Substitutions in a minibinder against a ribosomal subunit interface protein

The target was a ribosomal subunit interface protein from Nitrospirota, possibly a single domain of it.

Target sequence: MQILVNTDNHIEGSEELTRQTEAVVRHALERFSRQITRVEVFYTDEDSGARSTERDKRCLIEVHAAGLKPIAAGERGATVEQALNAAADTVEETLDRTLGRLHDTKQRRPGKAA

Starting binder sequence: MKIKIKSENKKEKGEAIAYFLNLEAGITININIDLFEKTASIYVMDDDVFISVNFSYKSTPEEAYKEAKRIGLKIAEKILKKRLQ

Backbone model:
């Protein structure tokens, strides 16, 4: 499973951000890894003004699975970490509903549903 | 009304081109032009709304982006209109 991290010009990319992003995405999505060809993560800081603490960080996760249209979730938070965790949870839930029978014995009932 | 684009940039990563559009009023558009699968994906966000649209294209990546951008801006204008009520 290949994970690509893209940052808007208002967010400085770093090795730490990339490593954190990969860890969160792998943890959330590893049970779907046989179907996933790549994951693209996009970070945006919408506003650099006085209201940056108003959950202006945005994270979009786009999942490419074999034979499917891309599946995506976008979330926001006061920090990139918060936005990332929210987006990862949402995309995992979406994949579970979309691919629901892949791991019938493991994730059918309790899942990471919101 | 016409919504203003505050910034527009792109990042190329092998098999895709990622576009970032920051609009006025706290709206962002992300567009991903997949060069291999030939899909254009459009994601429009503000504080409360997340809207996604995608389409397959047979045109050039540049033409696909132009259409995707048009669609994204129309969605953003609808979001802004609802928010200003």
């Amino acid at each position: 499973m290949q994970i690509l991290v893209n940052t808007d010009n208002h967010i400085e990319g770093s090795e730490e951000l990339t490593r954190q992003t990969e860890a969160v995405v792998r943890h959330a999505l590893e049970r779907f890894s046989r179907q996933i060809t790549r994951v693209e993560v996009f970070y945006t800081d919408e506003d650099s003004g006085a209201r940056s603490t108003e959950r202006d960080k945005r994270c979009l996760i786009e999942v490419h699975a074999a034979g499917l249209k891309p599946i995506a979730a976008g979330e926001r938070g006061a920090t990139v970490e918060q936005a990332l965790n929210a987006a990862a949870d949402t995309v995992e839930e979406t994949l579970d509903r979309t691919l629901g029978r892949l791991h019938d014995t493991k994730q059918r009932r309790p899942g990471k549903a919101a | 009304m016409k919504i203003k684009i505050k910034s527009e940039n792109k990042k190329e990563k092998g098999e895709a081109i990622a576009y970032f559009l920051n609009l006025e009023a706290g709206i962002t558009i992300n567009i991903n032009i997949d060069l291999f699968e030939k899909t254009a994906s459009i994601y429009v966000m503000d504080d409360d709304v997340f809207i996604s649209v995608n389409f397959s294209y047979k045109s050039t990546p540049e033409e696909a982006y132009k259409e995707a951008k048009r669609i994204g801006l129309k969605i953003a204008e609808k979001i802004l209109k609802k928010r200003l009520q």

All structures and binding outcomes here are computed predictions, with no affinity measurements behind them.

Round 1. We began with F to N at position 50 of the binder, and the modelled interface deteriorated sharply. The phenylalanine had rested against the target's L60, A72, A73 and G74, whereas the asparagine variant could not be placed reliably on the target. A small polar amide is probably a poor cover for this largely nonpolar patch. The starting design remained the parent, the design to beat.

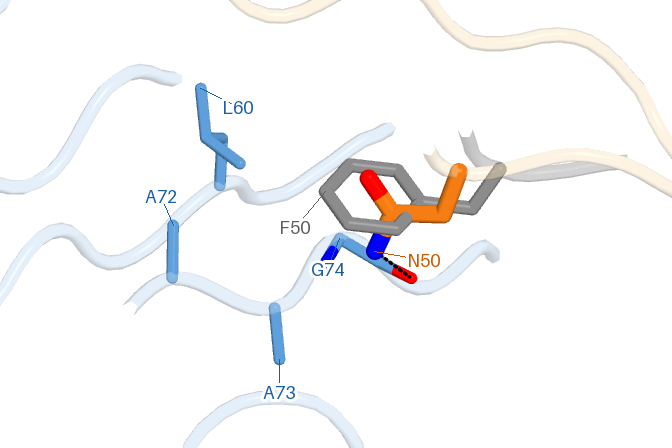
F to N at position 50, with the old side chain in gray, the new one in orange, and the target's L60, A72, A73 and G74 in blue. The close-ups each come from a single predicted structure, whose polar contacts are dashed; some don't hold up in repeat predictions, and the text doesn't count them.

Round 2. Changing L to I at position 23 was predicted to strengthen binding. Neither side chain, on the binder's second strand, kept steady contact with the target, so the contacts did not explain the gain. Isoleucine generally suits strands, and an effect within the binder was possible. This variant became the parent.

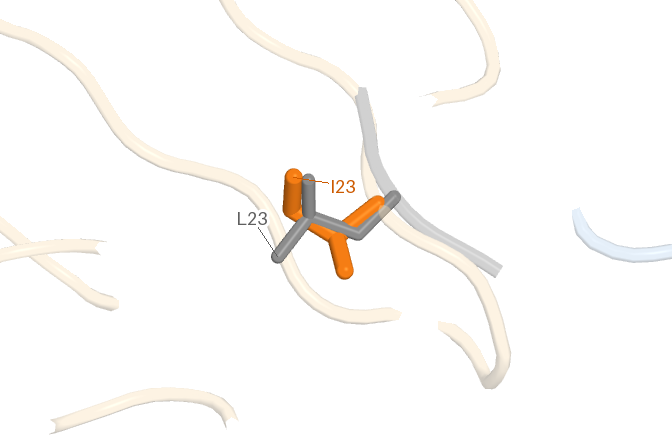
L to I at position 23, with no target residue near enough to be drawn.

Round 3. With E to G at position 15, the design was about level with the parent by the score. This loop lost its salt bridge to the target's R38. Elsewhere, the binder's K13 settled against target L4 and its M45 left target E75. The salt bridge appeared dispensable, but the substitution brought no advantage and was not kept.

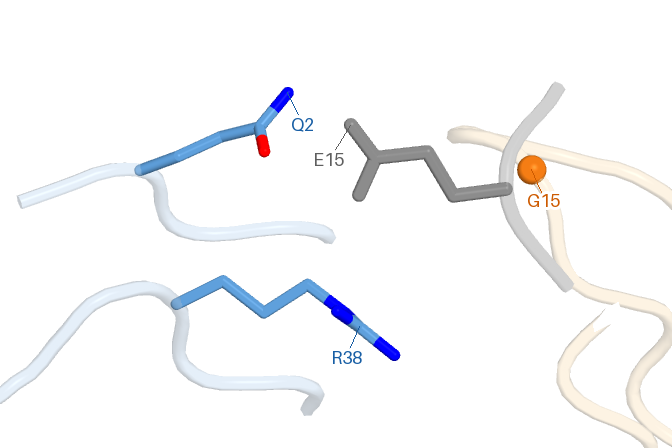
E to G at position 15, beside the target's Q2 and R38.

Round 4. Two substitutions came together, F to L at position 20 and A to K at position 25, and predicted binding weakened greatly. The phenylalanine had spread over the target's N6, T7, D8 and F42, while leucine lay against D8 and T44. Alanine had only grazed target S48, and lysine found no steady partner. The binder's N32 also lost contact with target F42. Removing the broad ring was a plausible cause, though the pair could not be separated. Both were dropped.

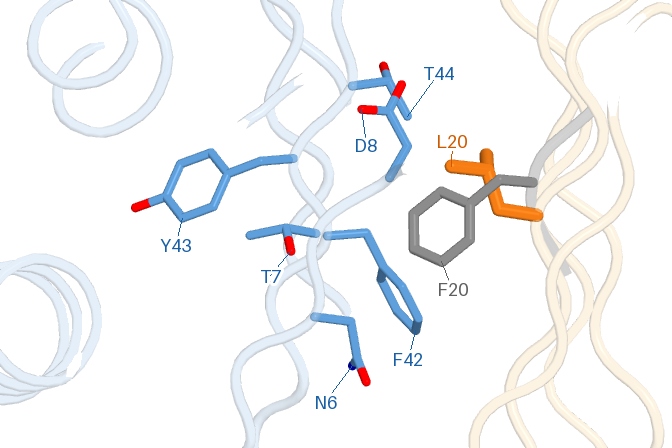
F to L at position 20, with the target's N6, T7, D8, F42, Y43 and T44.

Round 5. The design carrying N to D at position 30 was far inferior by the score. Asparagine, on the third strand, had leaned on the target's L60, and with aspartate no dependable binding arrangement emerged. The two are nearly the same shape, so the likely trouble was the cost of burying a charge beside a leucine. The parent stood.

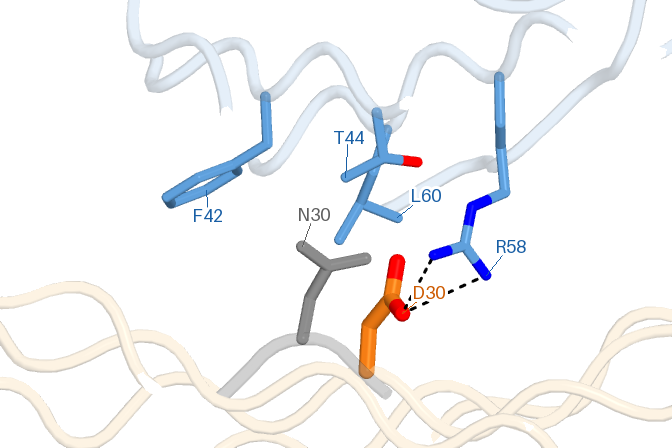
N to D at position 30, among the target's F42, T44, R58 and L60.

Round 6. Next came N to K at position 9, for which much weaker binding was predicted. The first-strand asparagine had hydrogen-bonded to the target's D8 and touched the target's own N9. Lysine might have been expected to pair with D8, yet the complex became too uncertain to interpret. A nearby opposite charge was evidently not enough, and asparagine stayed.

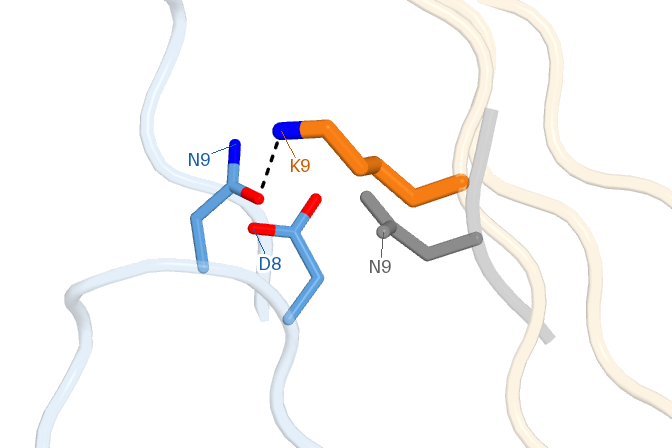
N to K at position 9, facing the target's D8 and N9.

Round 7. On changing T to Y at position 28, the modelled interface deteriorated badly. Threonine had sat against the target's E46 and R58 and hydrogen-bonded to the arginine. The tyrosine variant had no trustworthy placement. Both residues carry a hydroxyl, but tyrosine holds it much farther from the backbone, on a ring that may not have fitted. It was set aside.

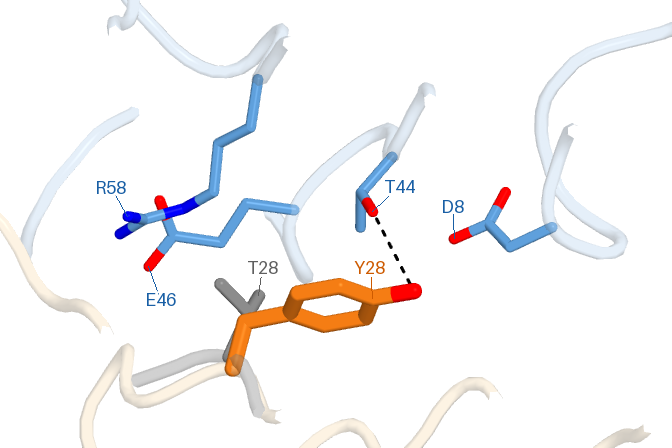
T to Y at position 28, near the target's D8, T44, E46 and R58.

Round 8. Substituting K to F at position 13 was predicted to weaken binding considerably. Lysine, on the first strand, had hydrogen-bonded to the backbone of the target's V5, while phenylalanine simply lay against N6. The binder's E15 also lost its bridge to target R38, and its M45 lost target E75. The ring may have sat poorly along this polar strand edge. We kept lysine.

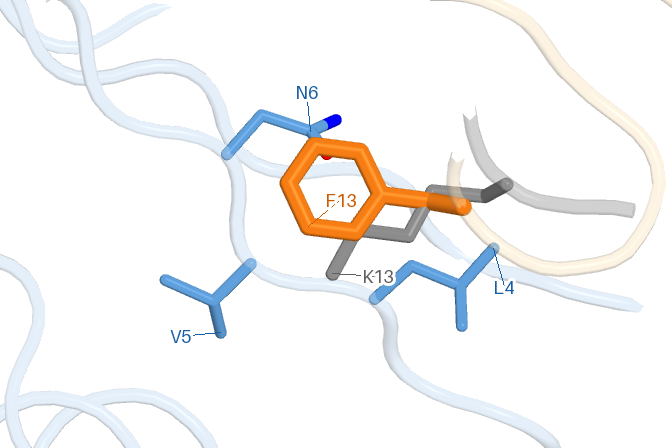
K to F at position 13, alongside the target's L4, V5 and N6.

Round 9. Here we had E to L at position 15 with N to K at position 22, and the modelled interface improved. Leucine gave up the salt bridge to the target's R38 and made no steady contact. At position 22, asparagine had hydrogen-bonded to target D8. Lysine formed a salt bridge there and added hydrogen bonds to the target's H10 and the backbone of its D45. A long, positive side chain plausibly suited these acidic loops, although neither substitution was tested alone. Both passed into the new parent.

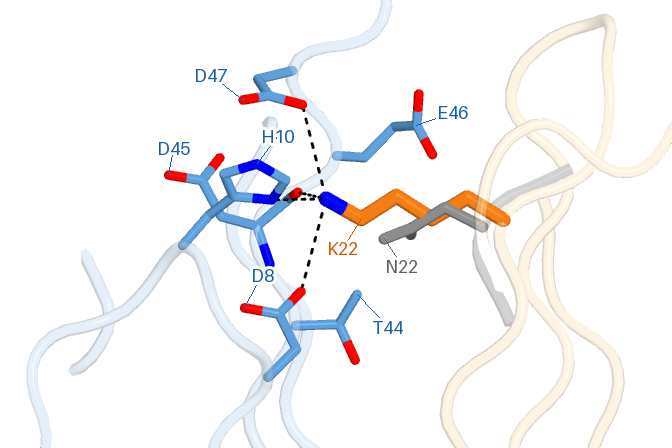
N to K at position 22, with the target's D8, H10, T44, D45, E46 and D47.

Round 10. Combining N to E at position 9 with I to L at position 23 gave a design superior by the score. Asparagine had merely touched the target's N9. Glutamate hydrogen-bonded to both its side chain and its backbone, and also lay against target D8, despite their like charges. The restored leucine again had no steady target contact. The hydrogen bonds may have outweighed the repulsion, but the gain belonged to the pair, and both were carried forward.

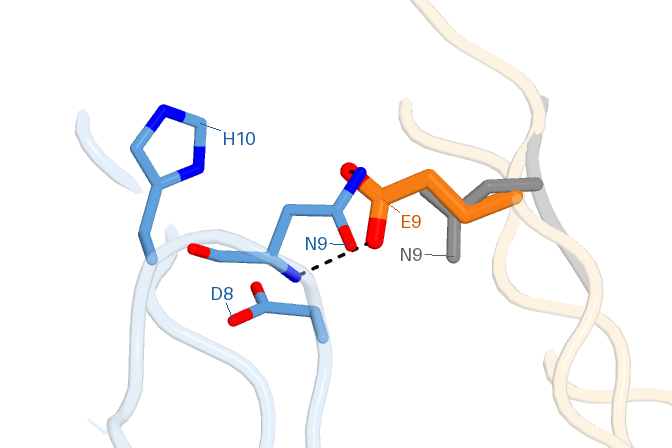
N to E at position 9, next to the target's D8, N9 and H10.

Round 11. We then saw N to W at position 30 and S to K at position 41, with a steep fall in predicted binding. Tryptophan extended the asparagine's contact with target L60 to F42, T44 and R58. Serine had hydrogen-bonded to target E62, whereas lysine lost that bond and came near the positive R38. The binder's D46 and V49 also lost their backbone hydrogen bonds to target R76. Bulk, repulsion or both may have shifted the binder, and neither substitution was retained.

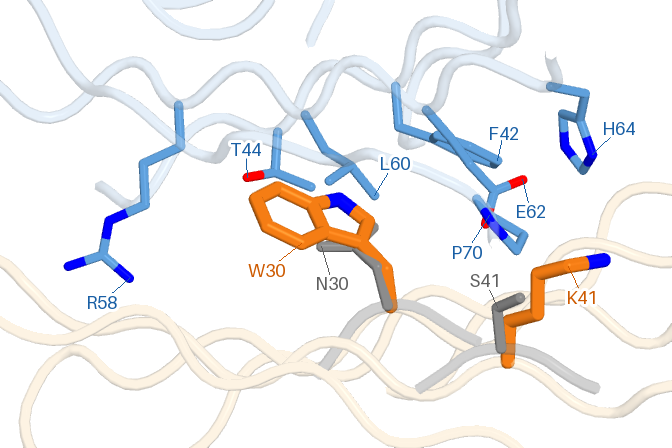
N to W at position 30 and S to K at position 41, with the target's F42, T44, R58, L60, E62, H64 and P70.

Round 12. The pairing of K to Y at position 11 and D to G at position 46 proved far inferior by the score. Lysine had hydrogen-bonded to the target's T7 backbone and N9, while tyrosine touched D8 and bonded to the N9 backbone. In the loop, glycine lost the aspartate's backbone hydrogen bond to target R76, and the binder's M45 and V49 lost R76 too. The loop may have changed shape, though either substitution could have done the damage. The parent was unchanged.

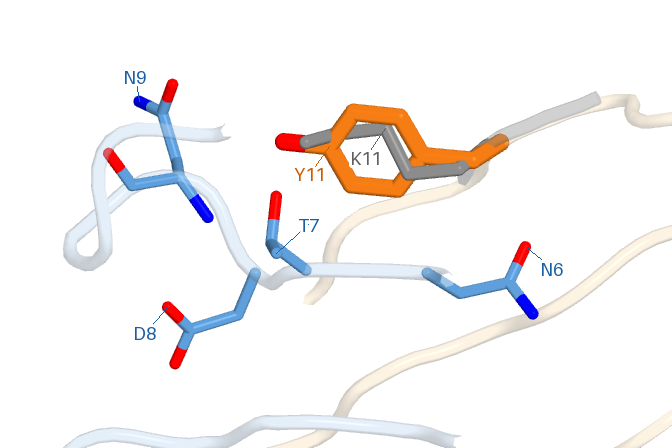
K to Y at position 11, beside the target's N6, T7, D8 and N9.

Round 13. For T to E at position 28, the prediction was much weaker binding. Threonine had hydrogen-bonded to the target's R58, and although glutamate could in principle pair with an arginine, no credible complex resulted. Target E46 nearby may have repelled it. Taken with the tyrosine result, this suggested a site for a short, neutral side chain, and threonine stayed.

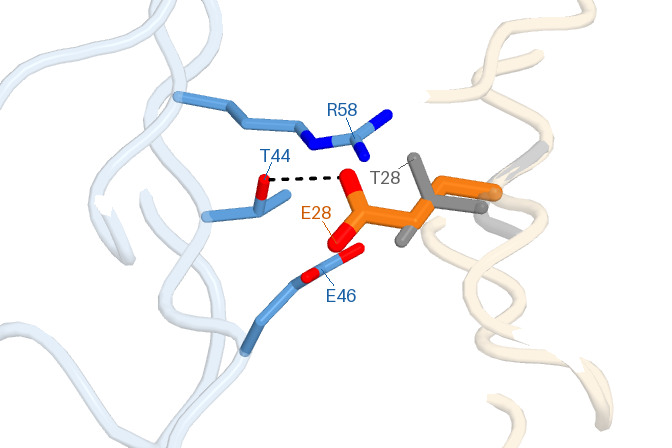
T to E at position 28, near the target's T44, E46 and R58.

Round 14. With D to E at position 46, the modelled interface deteriorated markedly. The backbone hydrogen bond to the target's R76 vanished, and glutamate only brushed R58. Neighboring binder residues suffered too, as M45 and V49 lost R76 and D47 lost its salt bridge to R58. Since the charge was unchanged, aspartate's shorter shape probably helped organize the loop, which would also fit the glycine variant. Aspartate was retained.

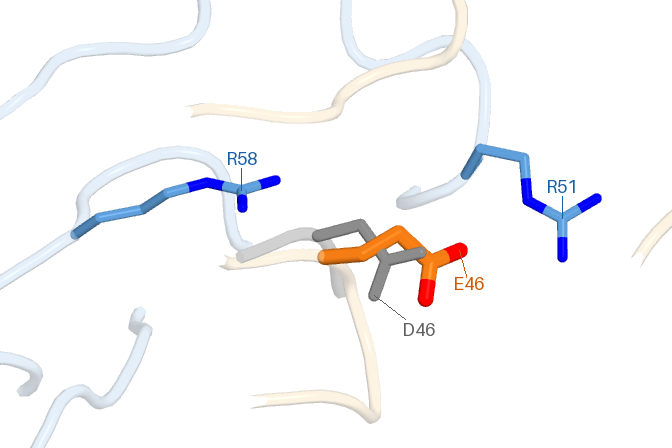
D to E at position 46, with the target's R51 and R58.

Round 15. Together, K to Q at position 13 and K to N at position 22 were predicted to weaken binding severely. Glutamine hydrogen-bonded to the backbone of target V5, which lysine only skimmed in this parent. Asparagine at position 22 gave up the salt bridge to target D8 and the bonds to H10 and D45. That loss supported a role for the binder's K22 without proving it, and both lysines remained.

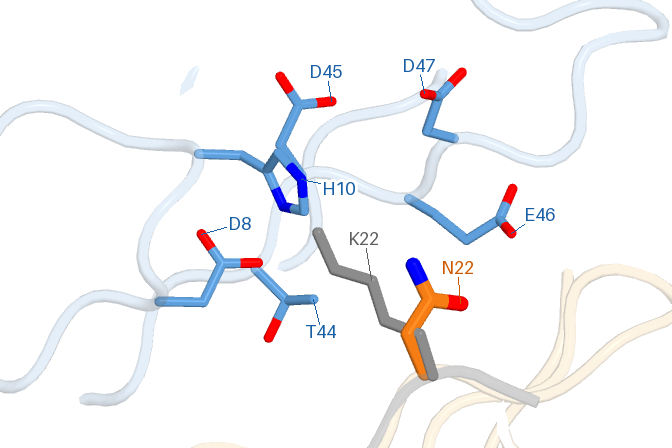
K to N at position 22, among the target's D8, H10, T44, D45, E46 and D47.

Round 16. A design with L to M at position 15 and D to Y at position 46 came out far inferior by the score. Methionine rested on the target's R38, which leucine had hardly reached. Tyrosine lost the backbone bond to target R76 and made no steady contact. The binder's M45 lost its backbone bond to target R58, and its D47 traded a salt bridge with R58 for one with R76. Loop disruption was again a likely contributor, and both substitutions were discarded.

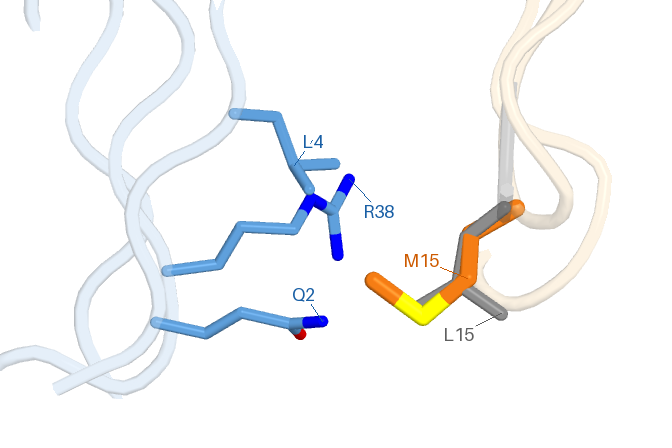
L to M at position 15, beside the target's Q2, L4 and R38.

Round 17. Predicted binding dropped heavily with D to P at position 47. Aspartate had made a salt bridge to the target's R58 and a backbone hydrogen bond to R76, whereas proline only lay against R76. The binder's M45 and D46 lost their contacts with that arginine as well. Proline has no charge or backbone NH and restricts loop shape, any of which could have mattered. The parent held.

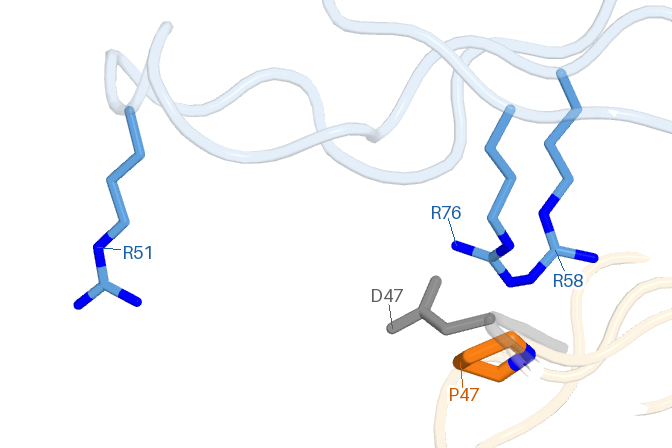
D to P at position 47, with the target's R51, R58 and R76.

Round 18. After F to Y at position 20 and D to W at position 47, the modelled interface deteriorated drastically. Phenylalanine had covered the target's N6, T7, D8 and F42, and aspartate had engaged R58 and R76. The variant could not be positioned with confidence. An added hydroxyl on a closely fitted ring, or a bulky replacement for the loop's acid, might each have been responsible. Neither was kept.

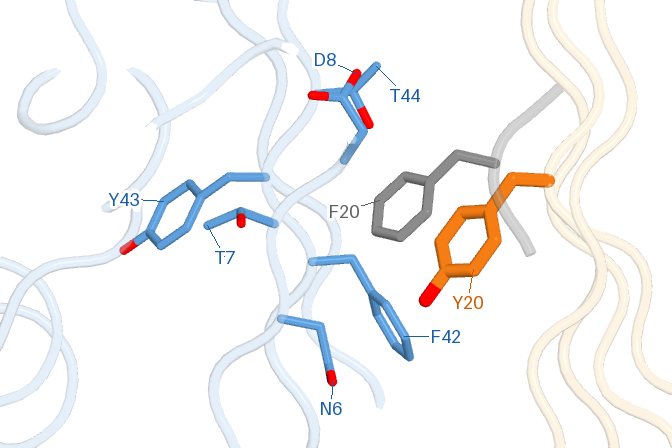
F to Y at position 20, with the target's N6, T7, D8, F42, Y43 and T44.

The best design was the parent from round 10, far superior to the start by the score and with a confidently predicted interface. It differed by N to E at position 9, E to L at position 15 and N to K at position 22.

Final binder sequence: MKIKIKSEEKKEKGLAIAYFLKLEAGITININIDLFEKTASIYVMDDDVFISVNFSYKSTPEEAYKEAKRIGLKIAEKILKKRLQ

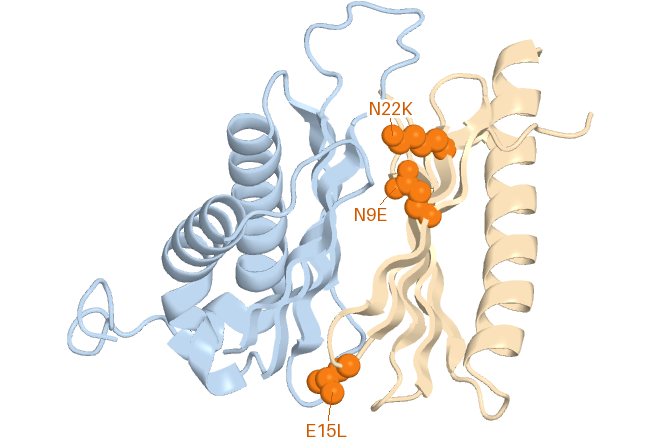
The final complex, with the target in pale blue, the binder in pale orange, and side chains that differ from the start as orange spheres.

For this target, the predictions favored aromatic cover on the strands, with phenylalanine at binder position 20 over target N6 to D8 and F42, and at position 50 over L60 and A72 to G74. Between them, they favored compact, neutral residues: threonine at position 28 for target R58, asparagine at 30 against L60 and, less certainly, serine at 41 for E62. The binder's N32, D34, Y43 and M45 also contributed contacts but were never varied.

Around the target's D8 to H10 loop, the favored design had hydrogen-bonding glutamate at binder position 9 and lysines at 11 and 22, though each was supported only by paired substitutions. On the other side, aspartates at binder positions 46 and 47 suited the loop meeting target R58 and R76. Position 15 did not appear to need its salt bridge.

The predictions argued against a small polar residue at position 50, bulk or negative charge at 28 and 30, lysine at 9, phenylalanine at 13, and every replacement tried at 46 and 47. Charge matching alone was a poor guide, and side-chain length and hydrogen-bond geometry appeared to matter at least as much.